Changing a minibinder against a LysR family regulator

The binder covers a mostly helical surface of a LysR family helix-turn-helix protein from Cupriavidus. A long target helix offers nonpolar and aromatic side chains flanked by charged ones, with the target's first helix and the end of another alongside.

Target: MDQLAAMQIFTNIVDRGGCVRASEALGIPKSVIFRSIILLESQLGARLICRTTRNVRLTEEGAYYYGMCKRILSAIAEADLSEGQNQA

Starting binder: MDRRLRAVLREFRRWLRQPKRRRRRSRSRDSRRPIRLQARIARALAPSVLASLREHASPRSREEAEREAEELLEEIEEIERELED

Modelled complex:
Amino acid sequence: MDQLAAMQIFTNIVDRGGCVRASEALGIPKSVIFRSIILLESQLGARLICRTTRNVRLTEEGAYYYGMCKRILSAIAEADLSEGQNQA
Amino acid sequence: MDRRLRAVLREFRRWLRQPKRRRRRSRSRDSRRPIRLQARIARALAPSVLASLREHASPRSREEAEREAEELLEEIEEIERELED
Repeated sequence: MDQLAAMQIFTNIVDRGGCVRASEALGIPKSVIFRSIILLESQLGARLICRTTRNVRLTEEGAYYYGMCKRILSAIAEADLSEGQNQA
Repeated sequence: MDRRLRAVLREFRRWLRQPKRRRRRSRSRDSRRPIRLQARIARALAPSVLASLREHASPRSREEAEREAEELLEEIEEIERELED
């Protein structure tokens, strides 16, 4: 599984307030989004998103994962900007 | 290319070191759970993220990234080991 993609999926779920909006923003089917989250939680041995709420809410583990994702994705984006016009 | 790899490695290391009070006599399971979870998350993310960035790196950067990834994984394992009795 591509962890960078999983990170983007998870952060979009949180930032946009749901899997539907994340699916629309990323152009990724909702089924893929659900599968990615299920696999991610299985790999970590922890729940990241609260199952019992109607709104997107993070568990303690989810908050730590979210913070790491934002840092890594921001670092990549910042590095890309520093390369200037050199498109990958 | 090398710039991306360096930035990501730096963020992983900063994150792993950041709220660590491992020597605080902390034997509370609640106190150590965040550190253990941080290490587990970094272990799950680092190889895949670095591999993705490595695919587009020069041969030189690729070798460097592999060495750095191994060092990071060793650091993560050490943290996990310290948390286990």

The binder's first helix lies along target M68, I72 and I76, while its second runs from target E61 past Y64, Y65 and L44 to Q3. All structures and binding outcomes here are model predictions, and experiments might disagree. Every change is made in the binder, and each mutant is compared with the parent, the best design so far.

L45->R comes out level in the prediction. The second-helix leucine rests against target M7 and Y65. Arginine leaves M7, but its stem lies along target L44, Y65 and M68, and it hydrogen bonds to Q3 and Q43. The site seems to accept a polar tip on a nonpolar stem. The starting design remains the parent.

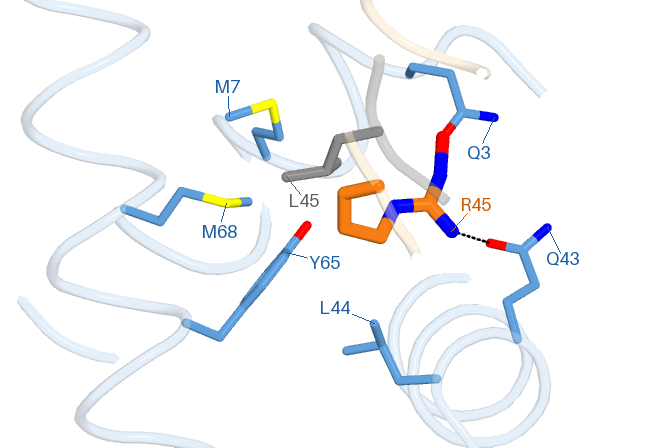
L45->R near target Q3, Q43 and Y65, with the old side chain gray, the new one orange and target residues blue. Only one of the repeated predictions is pictured each time, with dashes for its possible hydrogen bonds; the text follows the consensus of the predictions, so the two can differ.

R4->W with R40->W comes out far behind in the prediction. In the parent, first-helix R4 leans on target I76 and forms a salt bridge with D80, while second-helix R40 only grazes target L44 and G45. Tryptophan cannot replace that charge pair, a possible cause, but the mutant has no reliable placement to inspect.

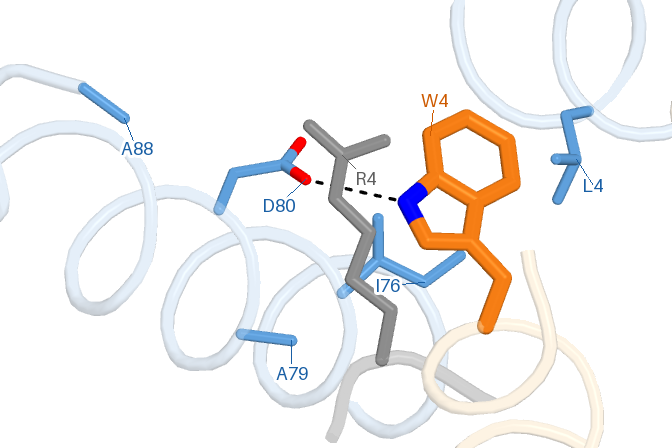
R4->W near target I76, A79 and D80.

The prediction puts M1->Y with V8->Y behind. Binder M1, at the chain's tip, brushes target E83, whereas first-helix V8 nestles against target I72 and I76. A tyrosine ring may be too large there, though the mutant's binding position is uncertain.

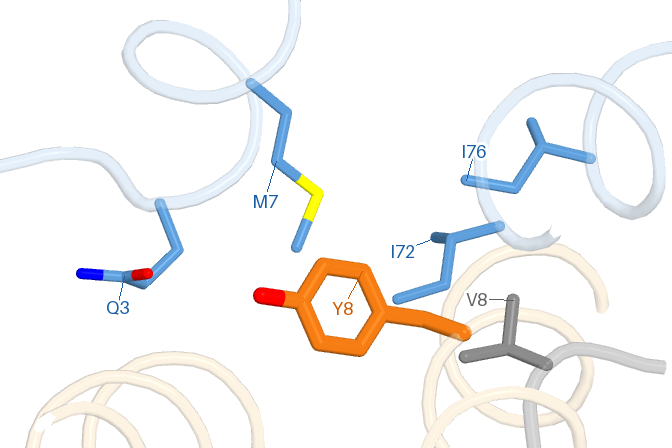
V8->Y near target I72 and I76.

A7->V with Q38->D also comes out behind in the prediction, with no trustworthy pose. First-helix A7 meets target A75, and second-helix Q38 lies on target Y64. Branched valine could crowd the former, and short, charged aspartate could cover the latter poorly; both are also weaker helix formers.

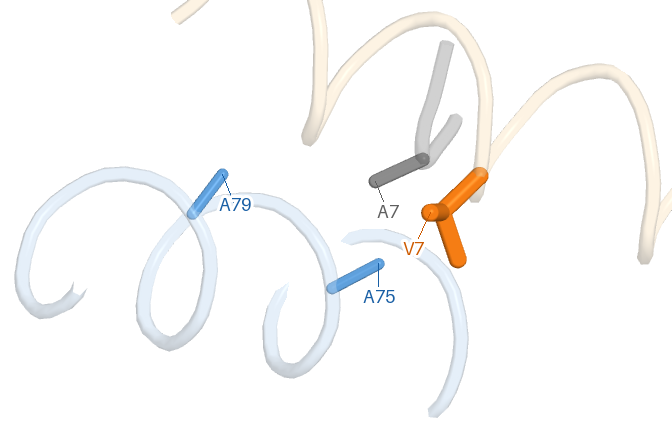
A7->V near target A75 and A79, with the mutant laid onto the parent's pose.

Together, E11->N, W15->M and R40->Y fall far behind in the prediction. On the first helix, they remove E11's salt bridge to target R71 and W15's ring from target M68, while also replacing peripheral R40. No dependable complex emerges, and the blame cannot be divided.

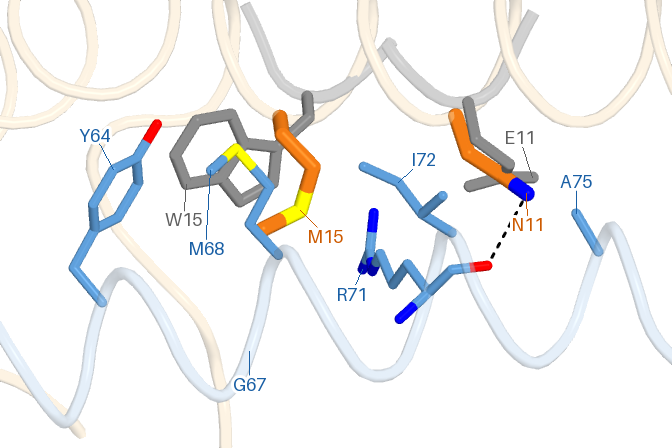
W15->M and E11->N near target M68, R71 and I72.

E11->F with L45->K comes out even in the prediction. Phenylalanine trades the salt bridge for contact with target M68, R71 and I72. Lysine behaves much as arginine did, hydrogen bonding to target Q3 and Q43. The bridge from binder position 11 therefore looks replaceable, and the parent stays.

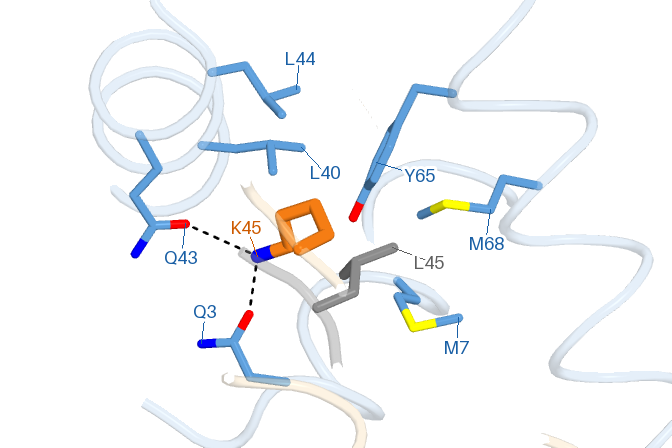
L45->K near target Q3, Q43, L44 and Y65.

For W15->Y with L37->R, the predicted result is a tie. Tyrosine keeps target M68 and adds R71. On the second helix, leucine touches target E61, while arginine forms salt bridges with E60 and E61 and reaches Y64. These bring no net gain, perhaps because exposed charges already interact well with water.

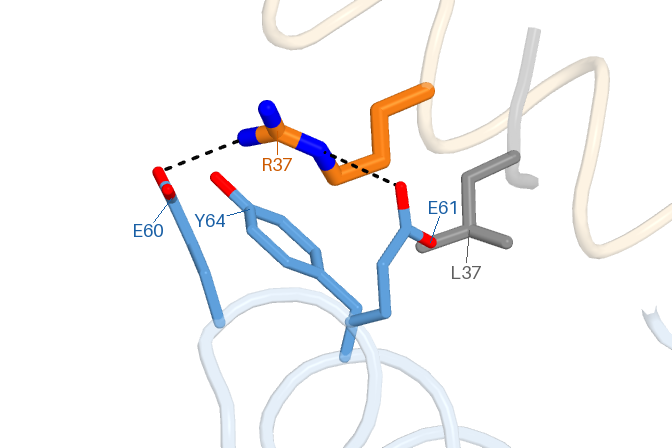
L37->R near target E60, E61 and Y64.

V49->I with A57->L comes out ahead in the prediction. Second-helix valine scarcely reaches target L4, M7 and I72; isoleucine, one carbon larger, settles against L4 and M7. Binder position 57, in a loop, has no lasting target contact either way. Better filling of a nonpolar patch is a plausible explanation, though neither change is tested alone. Both pass into the new parent.

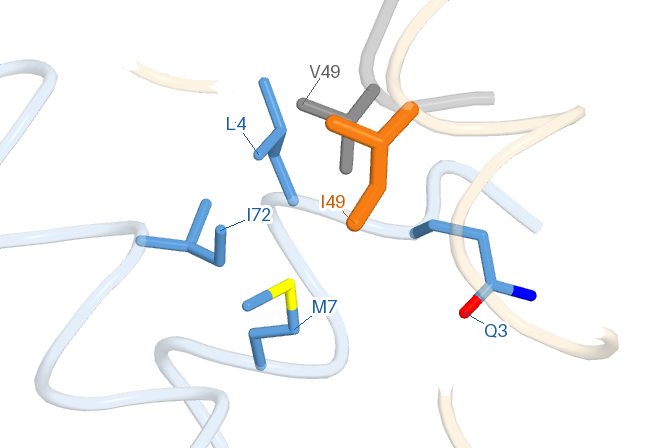
V49->I near target L4, M7 and I72.

Q38->R moves ahead in the prediction. Both side chains lie on target Y64, but arginine's flat, charged end may suit the aromatic ring better. Nearby, binder I41 gains target L44 and binder L45 gains target L40 and Q43, while binder L37 loses target E61. This single change earns the credit and is carried forward.

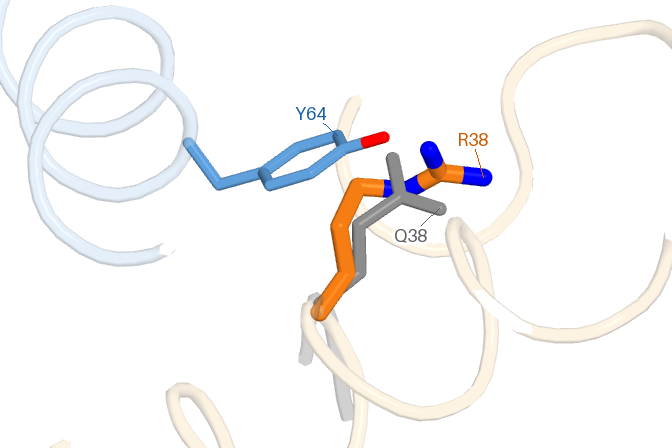
Q38->R beside target Y64.

W15->L with I41->F draws level in the prediction. Leucine keeps target M68 and R71 but loses Y64. On the second helix, phenylalanine also leaves target Y64, retaining L44 and Y65 and adding A46, L48, E61 and M68. The wider reach may simply offset what is lost, and neither change is kept.

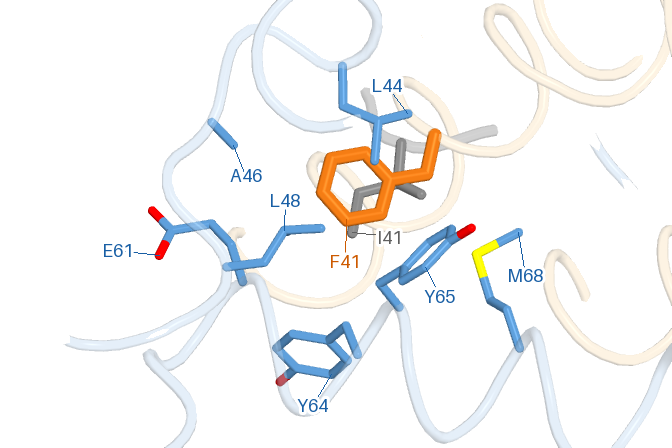
I41->F near target L44, Y64, Y65 and M68.

P34->R with R38->Q comes out neither ahead nor behind in the prediction. Both second-helix positions touch target Y64 before and after. Since reverting position 38 alone should cost something, arginine at 34 may compensate. The parent keeps P34 and R38.

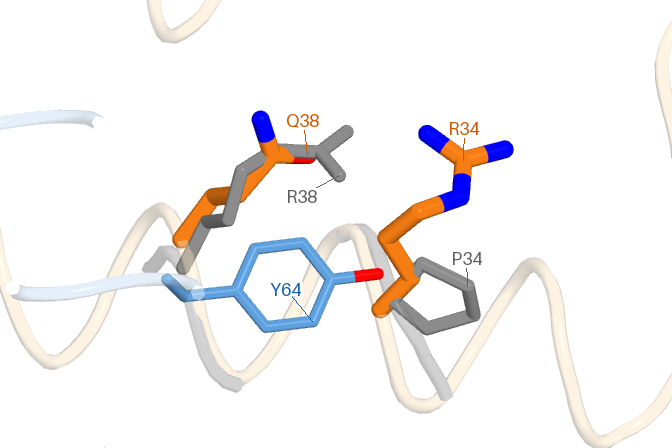
P34->R and R38->Q beside target Y64.

The combination of W15->F, Q18->E and L45->S comes out ahead in the prediction. Phenylalanine holds target Y64 and M68 but releases R71. Binder position 18, in a loop, goes from grazing target R71 to forming a salt bridge with it, as binder E11 loses its own. Serine gives up leucine's snug contacts, only skimming target L44, Y65 and M68. The contacts do not single out a cause, but position 45 apparently needs little bulk. All three changes enter the parent.

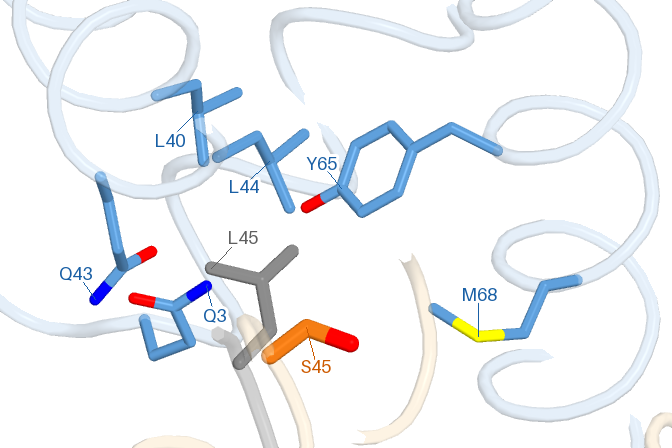
L45->S near target Q43, L44 and Y65.

E11->R with L53->F lands far behind in the prediction. Arginine still touches target R71 and adds A75, but brings like charges together. Second-helix position 53 goes from brushing target L4 and I76 to resting on I76, which binder R4 loses. Repulsion or displacement by the ring could each contribute.

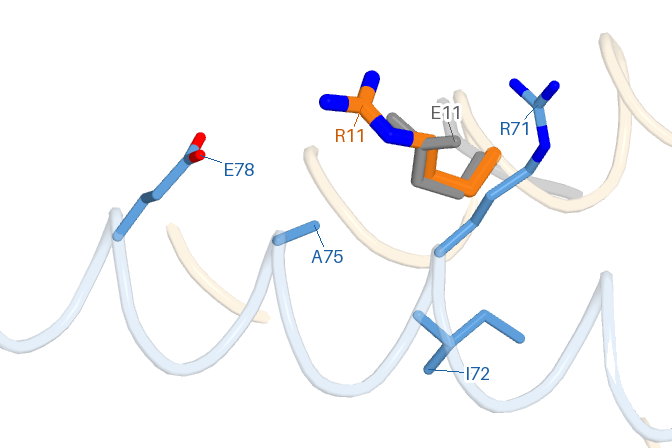
E11->R near target R71 and A75.

With F12->W, R38->V and I41->A, the mutant comes out far behind in the prediction. In the parent, first-helix F12 sits on target M68 and I72, R38 on target Y64, and I41 across target E61, Y64, Y65 and M68. Enlarging one central side chain while shortening two probably spoils the fit, although no convincing pose is available to confirm it.

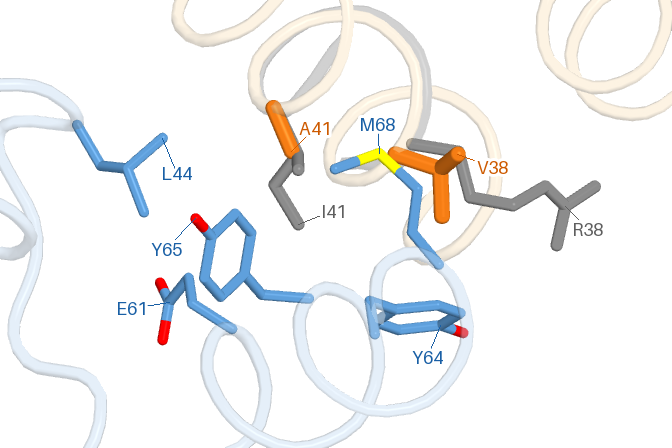
I41->A and R38->V near target Y64, Y65 and M68, with the mutant laid onto the parent's pose.

A7->R with R33->F ends up behind in the prediction. Arginine keeps target A75, adds A79 and forms a salt bridge with E78. On the second helix, phenylalanine surrenders R33's bridge to target E60 and hardly touches it. The lost pair may matter more than the new one, or position 7 may prefer a small residue.

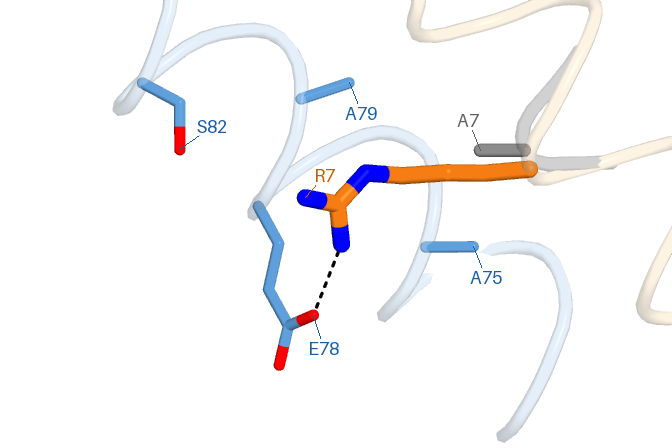
A7->R near target A75, E78 and A79.

P34->R with S48->L comes out ahead in the prediction. Arginine at 34 only skirts target E60 and Y64, where proline sat against Y64. Second-helix serine touches target Q3 and hydrogen bonds to Q43; leucine lies against both, perhaps covering their carbon stems. Binder S52 gains target Q3 and a hydrogen bond to the backbone of target L4. The bridge to target R71 returns from binder E18 to E11, and binder V8 loses target I72. Either change could drive the gain, and both are kept.

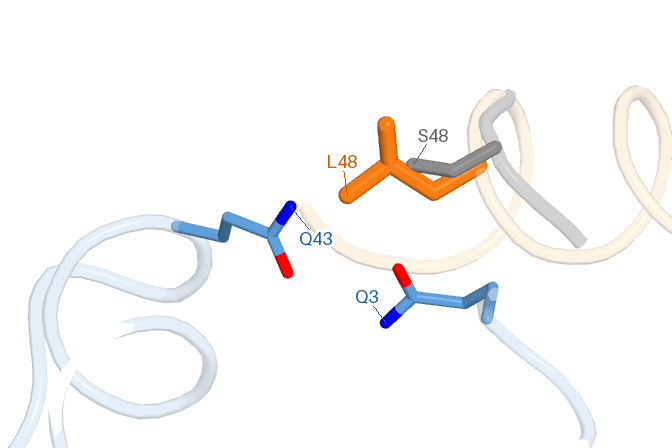
S48->L near target Q3 and Q43.

This mutant is the best overall, far ahead of the start in the prediction and with a confidently modelled interface. It carries W15->F, Q18->E, P34->R, Q38->R, L45->S, S48->L, V49->I and A57->L.

Final binder: MDRRLRAVLREFRRFLREPKRRRRRSRSRDSRRRIRLRARIARASAPLILASLREHLSPRSREEAEREAEELLEEIEEIERELED

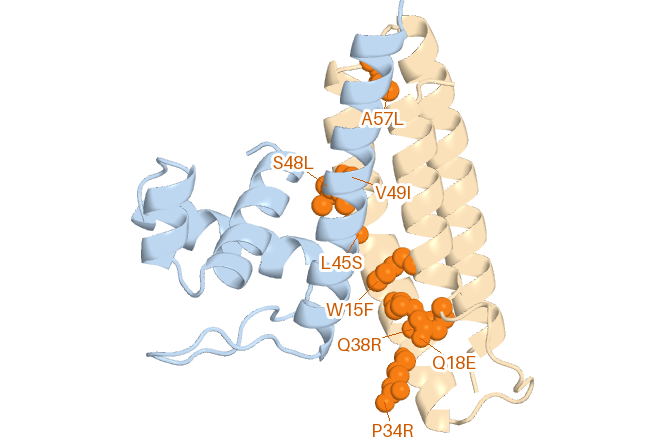
The final complex, with the target pale blue, the binder pale orange and side chains that differ from the start as orange spheres.

The predictions favor a close-fitting nonpolar center: binder A7, V8, F12, F15 and I41 over target Y64, Y65, M68, I72, A75 and I76, extended by binder L48 on target Q3 and Q43 and I49 on target M7 and I72. Arginine at binder 38, against target Y64, has the clearest individual support. Around the rim they favor complementary charges, with binder R4 facing target D80, binder R33 and R40 facing target E60 and E61, and a glutamate near target R71. Binder positions 15 and 45 accept varied side chains. They disfavor extra bulk at binder 7, 8 and 12, short residues at 38 and 41, positive charge at 11 and aromatic replacements for the rim arginines, though each of these warnings comes from changes made in combination.